Mutations in a nanobody designed against a carrier domain-containing protein

The starting design is a nanobody (VHH) that sits against a largely helical surface of its target, a carrier domain-containing protein from Eubacteriales.

Target sequence: MELKDLIKVIERFIPDYRNSVTDETLLTDLGLSSLDMMILICEIEKIYKIDIDLTMLKNIKTVKDFYAAVIQ

Starting nanobody: QVQLVESGGGLVQAGGSLRLSCAASERNFDDLVMGWFRQAPGKEREFVAAIVIRKDFTDYADSVKGRFTISRDNNKNTISLQMNSLKPEDTAVYYCAAGSLRAGATREGYYDHWGQGTQVTVSS

Here is the predicted structure of the unmutated complex.
């Protein structure tokens, strides 16, 4: 999975988001609740058949940070 | 197609406890977001609790936090709602619901599949 693939998953997950999603986008700017974030994580795990370690997500701020945690 | 069957409703005195269960007919139980909603007479159906099955991640309406606990049993493809410290305002028909992985799981429209409901009545 490449960063551009993750960005497309995020954009599909939140189709009403009006700005472009980039590697510098703050996750807090996406308007996702903690519940929504967990659902997004599960969607990624299902699509790519991986298990994401939730402890790697504690201090992430940007989409780039999120990608780094996903691919660990 | 997912089918949902609730059980465990009934009459209970204020301060009492009740446990609801919901069995799901789904091979990919881990891929579900499941929840409980309730509807009191004359009111709109409201969110109670949700669980993201794959991660055992839960969320609750403020009105039930600390009193209600949603849980899963992956071996039986069921979720449960443990309801403690029940109040007369908890009286409602409780519905089990299931949806796919997308944003918005606290909203009624998120869920594609619904049970028929089970009545919970809390007497004063």
């Amino acid at each position: 999975m490449e960063l551009k693939d993750l960005i497309k998953v995020i954009e599909r997950f939140i189709p009403d988001y009006r700005n472009s999603v980039t590697d510098e986008t703050l996750l807090t700017d996406l308007g996702l609740s903690s519940l929504d974030m967990m659902i997004l994580i599960c969607e990624i795990e299902k699509i790519y058949k991986i298990d994401i370690d939730l402890t790697m997500l504690k201090n992430i701020k940007t989409v780039k940070d999120f990608y780094a945690a996903v691919i660990q | 197609q997912v089918q949902l069957v609730e059980s465990g409703g009934g009459l209970v005195q204020a301060g009492g406890s009740l446990r609801l269960s919901c069995a799901a007919s789904e091979r990919n139980f881990d891929d579900l977001v499941m929840g409980w909603f309730r509807q009191a007479p004359g009111k709109e159906r409201e969110f109670v609790a949700a669980i993201v099955i794959r991660k055992d991640f839960t969320d609750y309406a403020d009105s039930v936090k600390g009193r209600f606990t949603i849980s899963r049993d992956n071996n039986k493809n069921t979720i449960s709602l443990q309801m403690n410290s029940l109040k007369p305002e908890d009286t409602a028909v409780y519905y089990c619901a299931a949806g796919s992985l997308r944003a918005g799981a606290t909203r009624e429209g998120y869920y594609d599949h619904w049970g028929q409901g089970t009545q919970v009545t809390v007497s004063s």

Numbering is sequential along each chain rather than by an antibody scheme. The nanobody's CDR2 lies along the target stretch from S34 to E45, while CDR1 meets target I39 and K46. CDR3 reaches target F13 and the helix face from L35 to E43. All structures and effects described here come from computational models and have not been checked by experiment. Each round mutates the template, the best design up to that point, and is compared with it.

Round 1. Y110L replaces a CDR3 tyrosine that only grazes target I39. The mutation is predicted to be harmless but brings no gain, and the template stays. Leucine grazes I39 in the same way, which suggests that the aromatic ring adds little here.

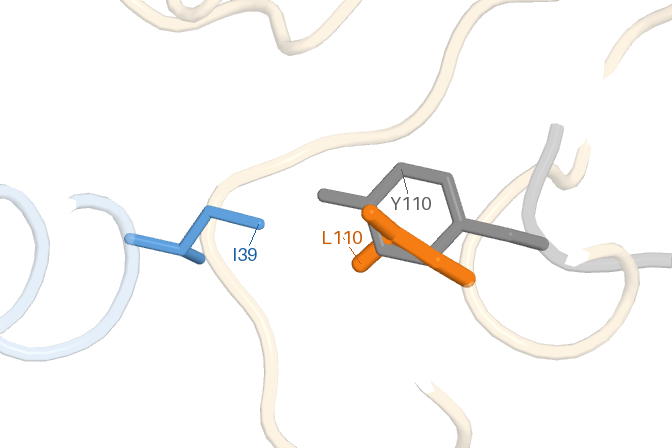
Y110L beside target I39, with the old side chain in gray, the new one in orange and target residues in blue. Here and below, any dashes link polar atoms that lie close in one sampled model; only those that persist from model to model count as bonds in the text.

Round 2. F57M/R102M changes a CDR2 phenylalanine resting on target S34, L35 and M38, and a CDR3 arginine that brushes target F13 and I39. The variant is a poorer predicted binder. M57 keeps the same partners, M102 brushes those of the arginine plus target R12, and binder V52 gains L35. These contacts do not explain the loss, and either mutation could be responsible.

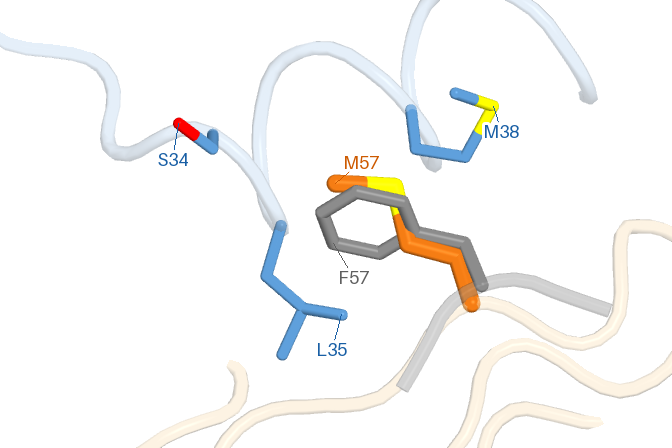
F57M with target S34, L35 and M38.

Round 3. K55F alters a CDR2 lysine that lies on target M38, C42 and L54 and forms a salt bridge with E45. The result is superior by the score and becomes the template. F55 packs against target I41, C42, E45 and L54, while its binder neighbour R54 gains a salt bridge to target D51. This mostly nonpolar patch probably suits a ring better than a charged chain, and R54 is still there to pair with E45.

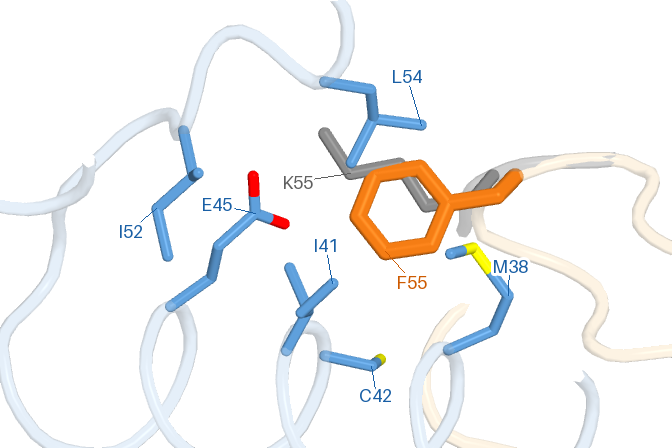
K55F among target M38, I41, C42, E45 and L54.

Round 4. D59E lengthens a CDR2 acid that touches target L35. The prediction is essentially unchanged, so D59 stays. Glutamate also touches L35, and the extra methylene finds no new partner.

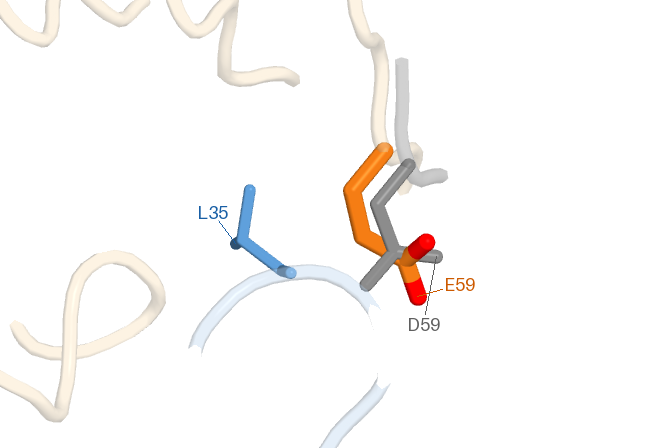
D59E next to target L35.

Round 5. A103G removes a CDR3 methyl group that rests on target F13. This is predicted to be harmful. Glycine makes only glancing contact with target F13 and D36, so the likely cost is lost packing, perhaps along with a more flexible loop.

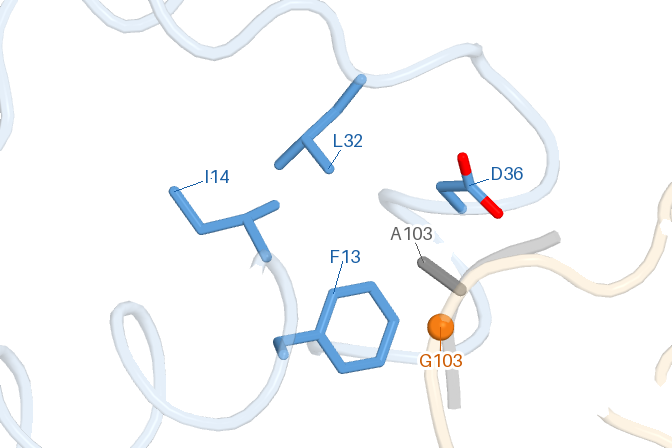
A103G with target F13, I14, L32 and D36.

Round 6. V52A shortens a CDR2 valine that, in this template, packs against target I39. The variant is a much poorer predicted binder. Alanine scarcely reaches target L35 and I39, and binder F55 loses contact with E45. Binder R102 and A103 form new contacts with F13, but these apparently cannot offset a gap over the hydrophobic helix face.

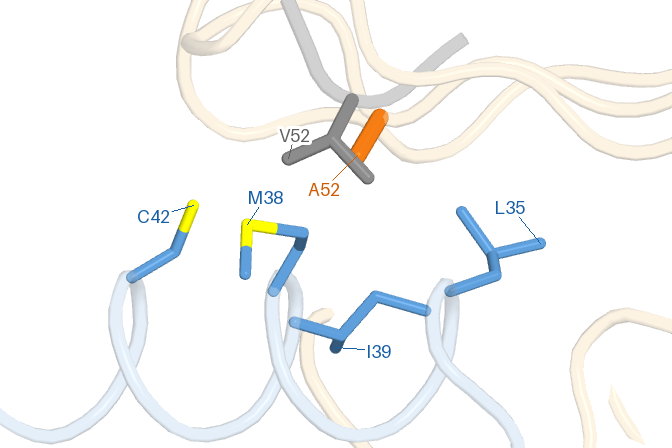
V52A facing target L35, M38, I39 and C42.

Round 7. S100G/A103K changes two CDR3 residues, a serine with no lasting target contact and the alanine on target F13. Together they give a better predicted binder, and both are carried forward. G100 has no lasting contact either, whereas K103 extends across target F13, I14, L32 and D36. Its long hydrocarbon stem plausibly covers nonpolar surface beyond the reach of alanine, although G100 may also contribute through loop shape.

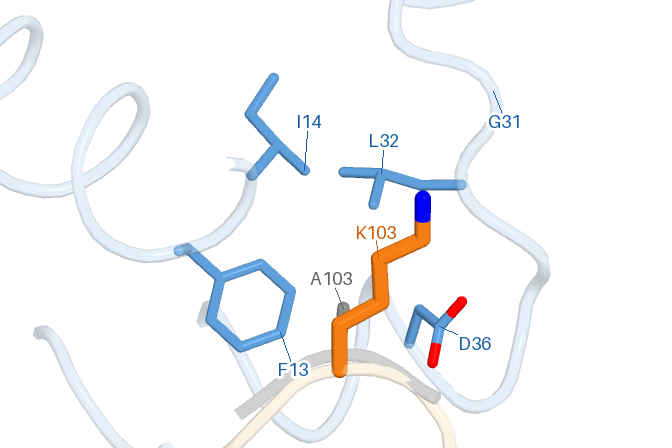
A103K among target F13, I14, G31, L32 and D36.

Round 8. V33W/R102Y places aromatics at a CDR1 valine that sits on target I39 and at the arginine brushing F13 and I39. The pair is predicted to be very harmful. W33 spreads over target I39, C42 and E43, Y102 just reaches E43, and the nanobody shifts on the target. Binder A50 and Y110 gain contacts, but V52 loses I39 and L101 loses I39 and C42. The bulky tryptophan may force this rearrangement, though the two effects cannot be separated.

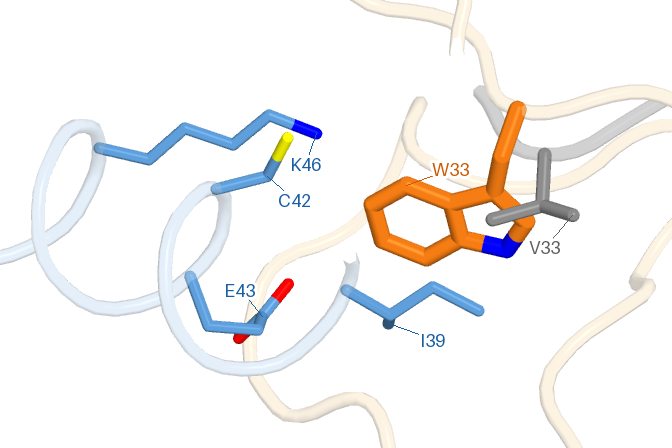
V33W with target I39, C42, E43 and K46.

Round 9. R54H/A105Y changes the CDR2 arginine, which touches target C42 and pairs with E45 and D51, and a CDR3 alanine on target L35. The variant is inferior by the score. H54 keeps C42 but has only a hydrogen bond to E45 in place of the salt bridges. Y105 hydrogen-bonds to target S33 and covers L35, D36 and I39, while the backbone of binder G104 loses its hydrogen bond to D36. Lost charge pairing, crowding by the tyrosine or both may outweigh the gains.

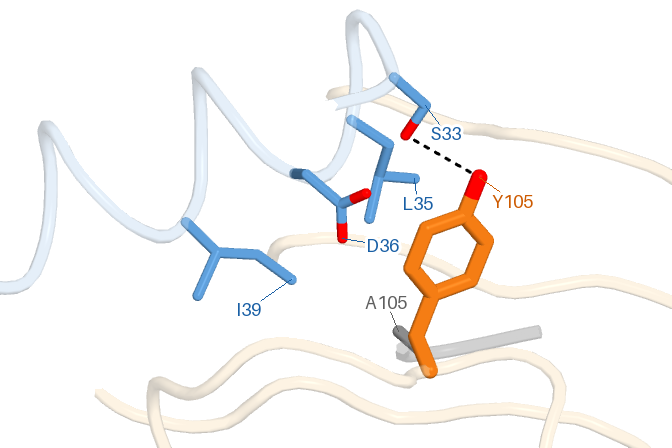
A105Y with target S33, L35, D36 and I39.

Round 10. Y110R puts a positive charge in place of the tyrosine grazing target I39. Predicted binding falls sharply. R110 forms a salt bridge with target D36 and packs on I39, but binder G104 loses its bond to D36, V52 loses I39 and A105 loses L35. Since leucine is tolerated here, the likely problem is that arginine competes for D36 and unsettles the surrounding contacts.

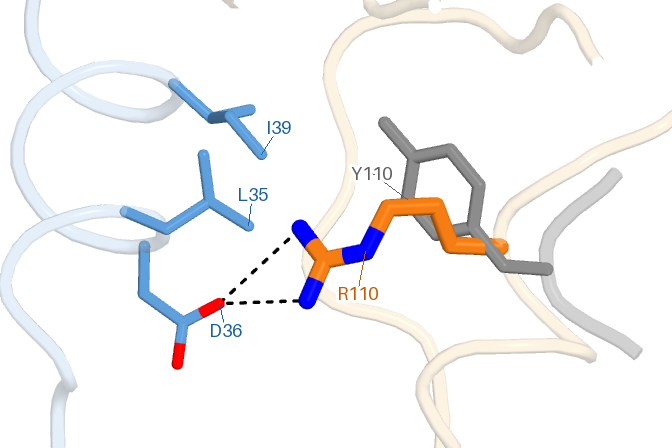
Y110R near target L35, D36 and I39.

Round 11. V52I adds one carbon to the valine on target I39. The variant is a poorer predicted binder. Isoleucine touches more of the target, reaching L35, M38, I39 and C42, so the contacts alone do not account for this. Taken with V52A, the result suggests a snug space that valine fills and isoleucine overfills.

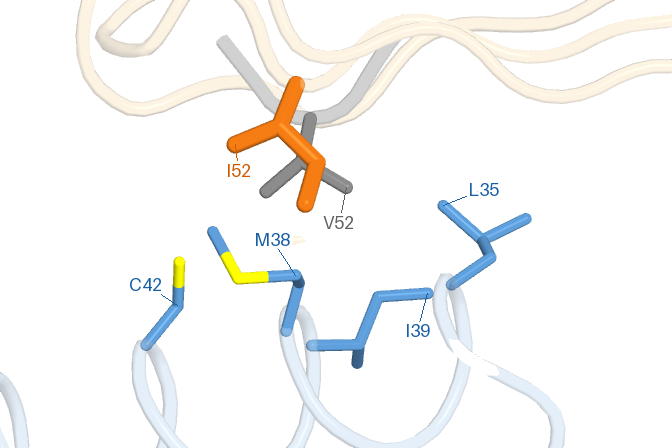
V52I facing target L35, M38, I39 and C42.

Round 12. F57N exchanges the ring on target S34, L35 and M38 for a small amide. The mutation is predicted to be harmful. Asparagine retains only M38, and binder A105 loses L35 while V52 picks it up. A short polar side chain probably leaves this end of the helix poorly covered.

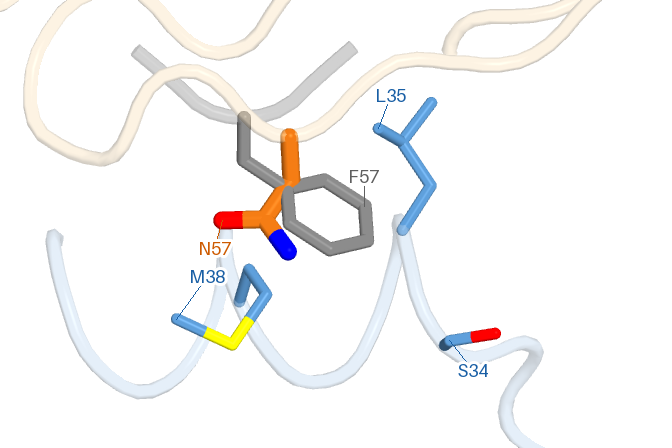
F57N with target S34, L35 and M38.

Round 13. K103G removes the side chain spanning target F13, I14, L32 and D36. By the score, the variant is inferior. Glycine is left with faint contacts to F13 and D36. As in round 5, the site appears to need a side chain, and the glycine already at binder position 100 does not make up for its absence.

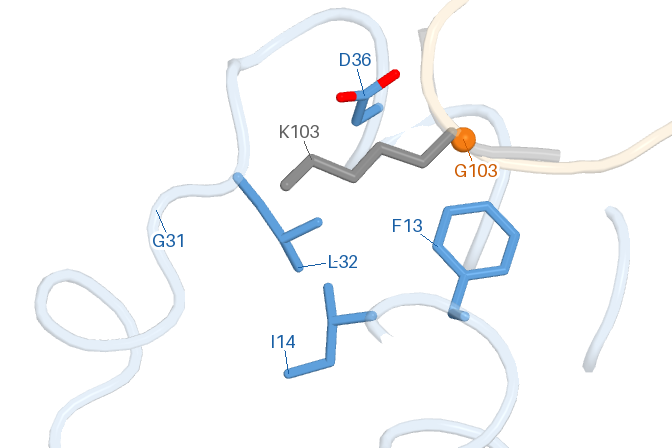
K103G with target F13, I14, G31, L32 and D36.

Round 14. F55D/D59T changes the phenylalanine on target I41, C42, E45 and L54, and the aspartate on target L35. The outcome is a far poorer predicted binder. T59 keeps L35, but D55 gives up the ring's packing and sits near the like charge of E45. The nanobody moves, and binder D31 loses its salt bridge to target K46. Repulsion and lost packing at position 55 are the likeliest causes, although T59 is not tested alone.

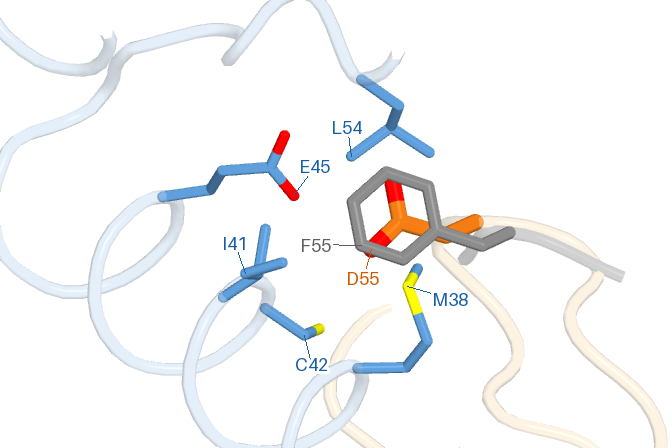
F55D among target M38, I41, C42, E45 and L54.

Round 15. D31F replaces the CDR1 aspartate that lies against target K46 and forms a salt bridge with it. The mutation is predicted to be helpful and joins the template. F31 packs on target C42 and K46, and binder V52 gains contact with C42. Covering the cysteine and the lysine's hydrocarbon stem is probably worth more than an ion pair, for which water competes.

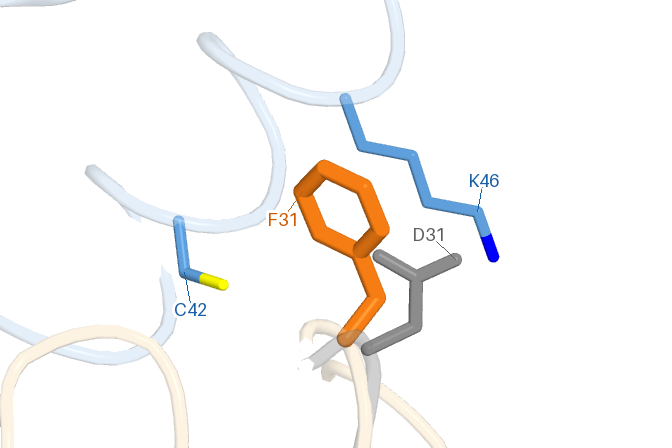
D31F with target C42 and K46.

Round 16. L101F enlarges a CDR3 leucine that now touches target I39, C42, E43 and K46. The variant is about level with the template by the score and is not adopted. The ring lies against target R12, F13, L40 and E43 instead. Binder K103 gains hydrogen bonds to the backbone of target F13 and G31, and V52 trades I39 for M38, so gains and losses may cancel.

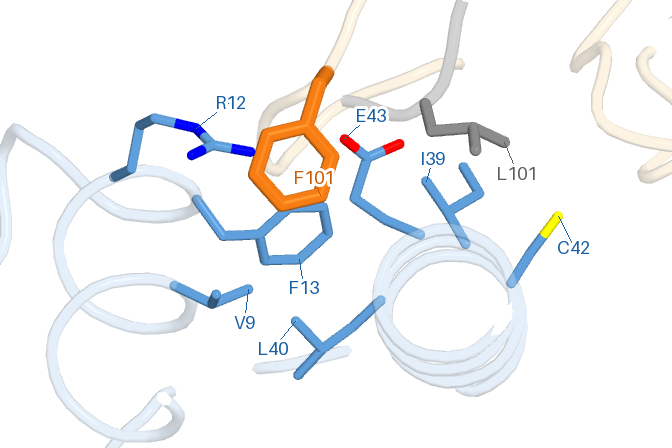
L101F with target residues including R12, F13, I39, L40, C42 and E43.

Round 17. L101D puts an acid in place of the same leucine on target I39, C42, E43 and K46. This too is predicted to be harmless, with no advantage, and leucine stays. D101 loses the packing and lies near the like charge of E43, while binder F31 gains target E45 and K103 gains a backbone hydrogen bond with F13. Those gains may compensate, or position 101 may matter less than its contacts imply.

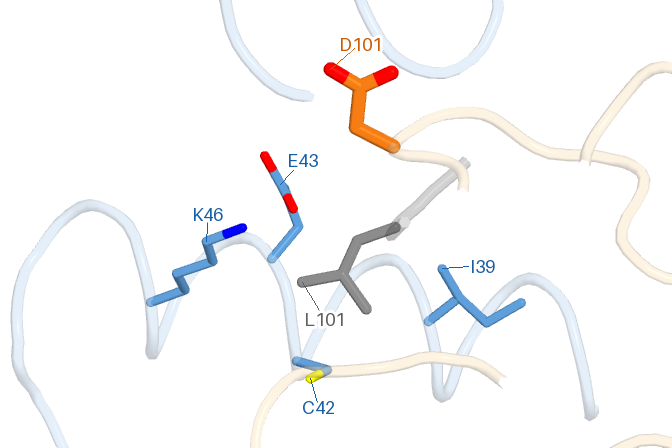
L101D with target I39, C42, E43 and K46.

Round 18. F31D/F55K restores two starting residues, replacing the ring on target C42 and K46 and the ring now on M38, I41, C42, E45 and L54. The reversion is inferior by the score. The salt bridges to K46 and E45 return, but binder position 55 loses I41, and positions 31 and 52 lose C42. In line with rounds 3 and 15, aromatic packing seems to be worth more than these ion pairs.

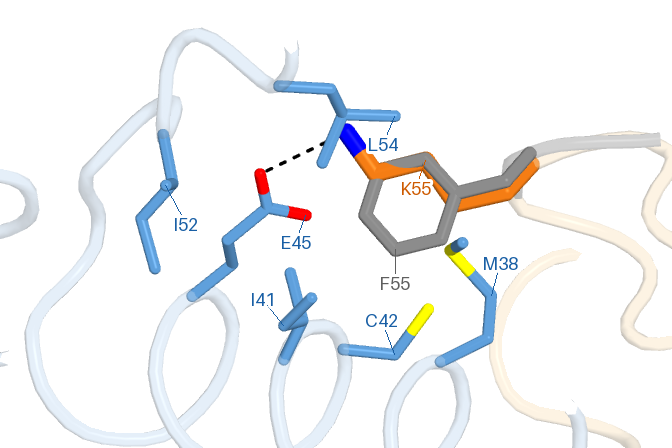
F55K among target M38, I41, C42, E45 and L54.

Round 19. R102L changes, on its own, the arginine that brushes target F13 and I39. It yields a poorer predicted binder. L102 packs on target P15, and despite some gains elsewhere, binder V52 loses I39 and L101 loses I39 and C42. Arginine may help position the loop despite its light contact, which would also fit the losses in rounds 2 and 8.

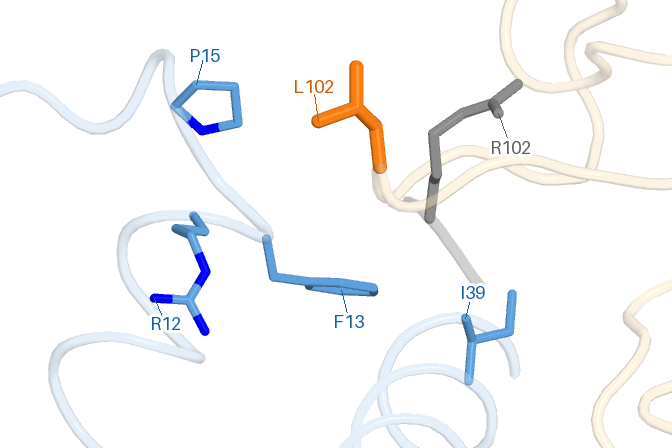
R102L with target R12, F13, P15 and I39.

The best design overall is the template from round 15, which carries D31F/K55F/S100G/A103K. It is a far better predicted binder than the starting nanobody, and its interface is modelled with confidence.

Final nanobody: QVQLVESGGGLVQAGGSLRLSCAASERNFDFLVMGWFRQAPGKEREFVAAIVIRFDFTDYADSVKGRFTISRDNNKNTISLQMNSLKPEDTAVYYCAAGGLRKGATREGYYDHWGQGTQVTVSS

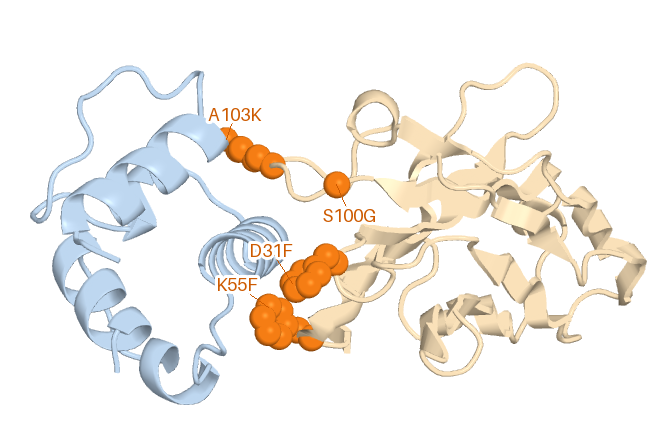
The final complex, with the target in pale blue, the binder in pale orange and side chains that differ from the start as orange spheres.

Against this target, the predictions favor close nonpolar coverage of the helix carrying L35, M38, I39, I41 and C42. On the binder, that means phenylalanine at 55 over target I41, C42 and L54, at 31 over C42 and K46, and at 57 over L35 and M38. Position 52 prefers valine to either alanine or isoleucine. Position 103 needs a side chain against target F13, and the best design has a long lysine there that also reaches I14, L32 and D36, together with G100.

The predictions also favor keeping binder R102 and the backbone hydrogen bond from G104 to target D36. Binder R54, paired with target E45 and D51, and the small V33 and A105 look worth retaining, though each is changed only alongside another mutation. Position 59 accepts glutamate, 101 accepts phenylalanine or aspartate, and 110 accepts leucine, all without gain. The changes to avoid are glycine at 103, a small polar residue at 57, arginine at 110 and probably an acid at 55, along with added bulk or new salt bridges that displace the central contacts.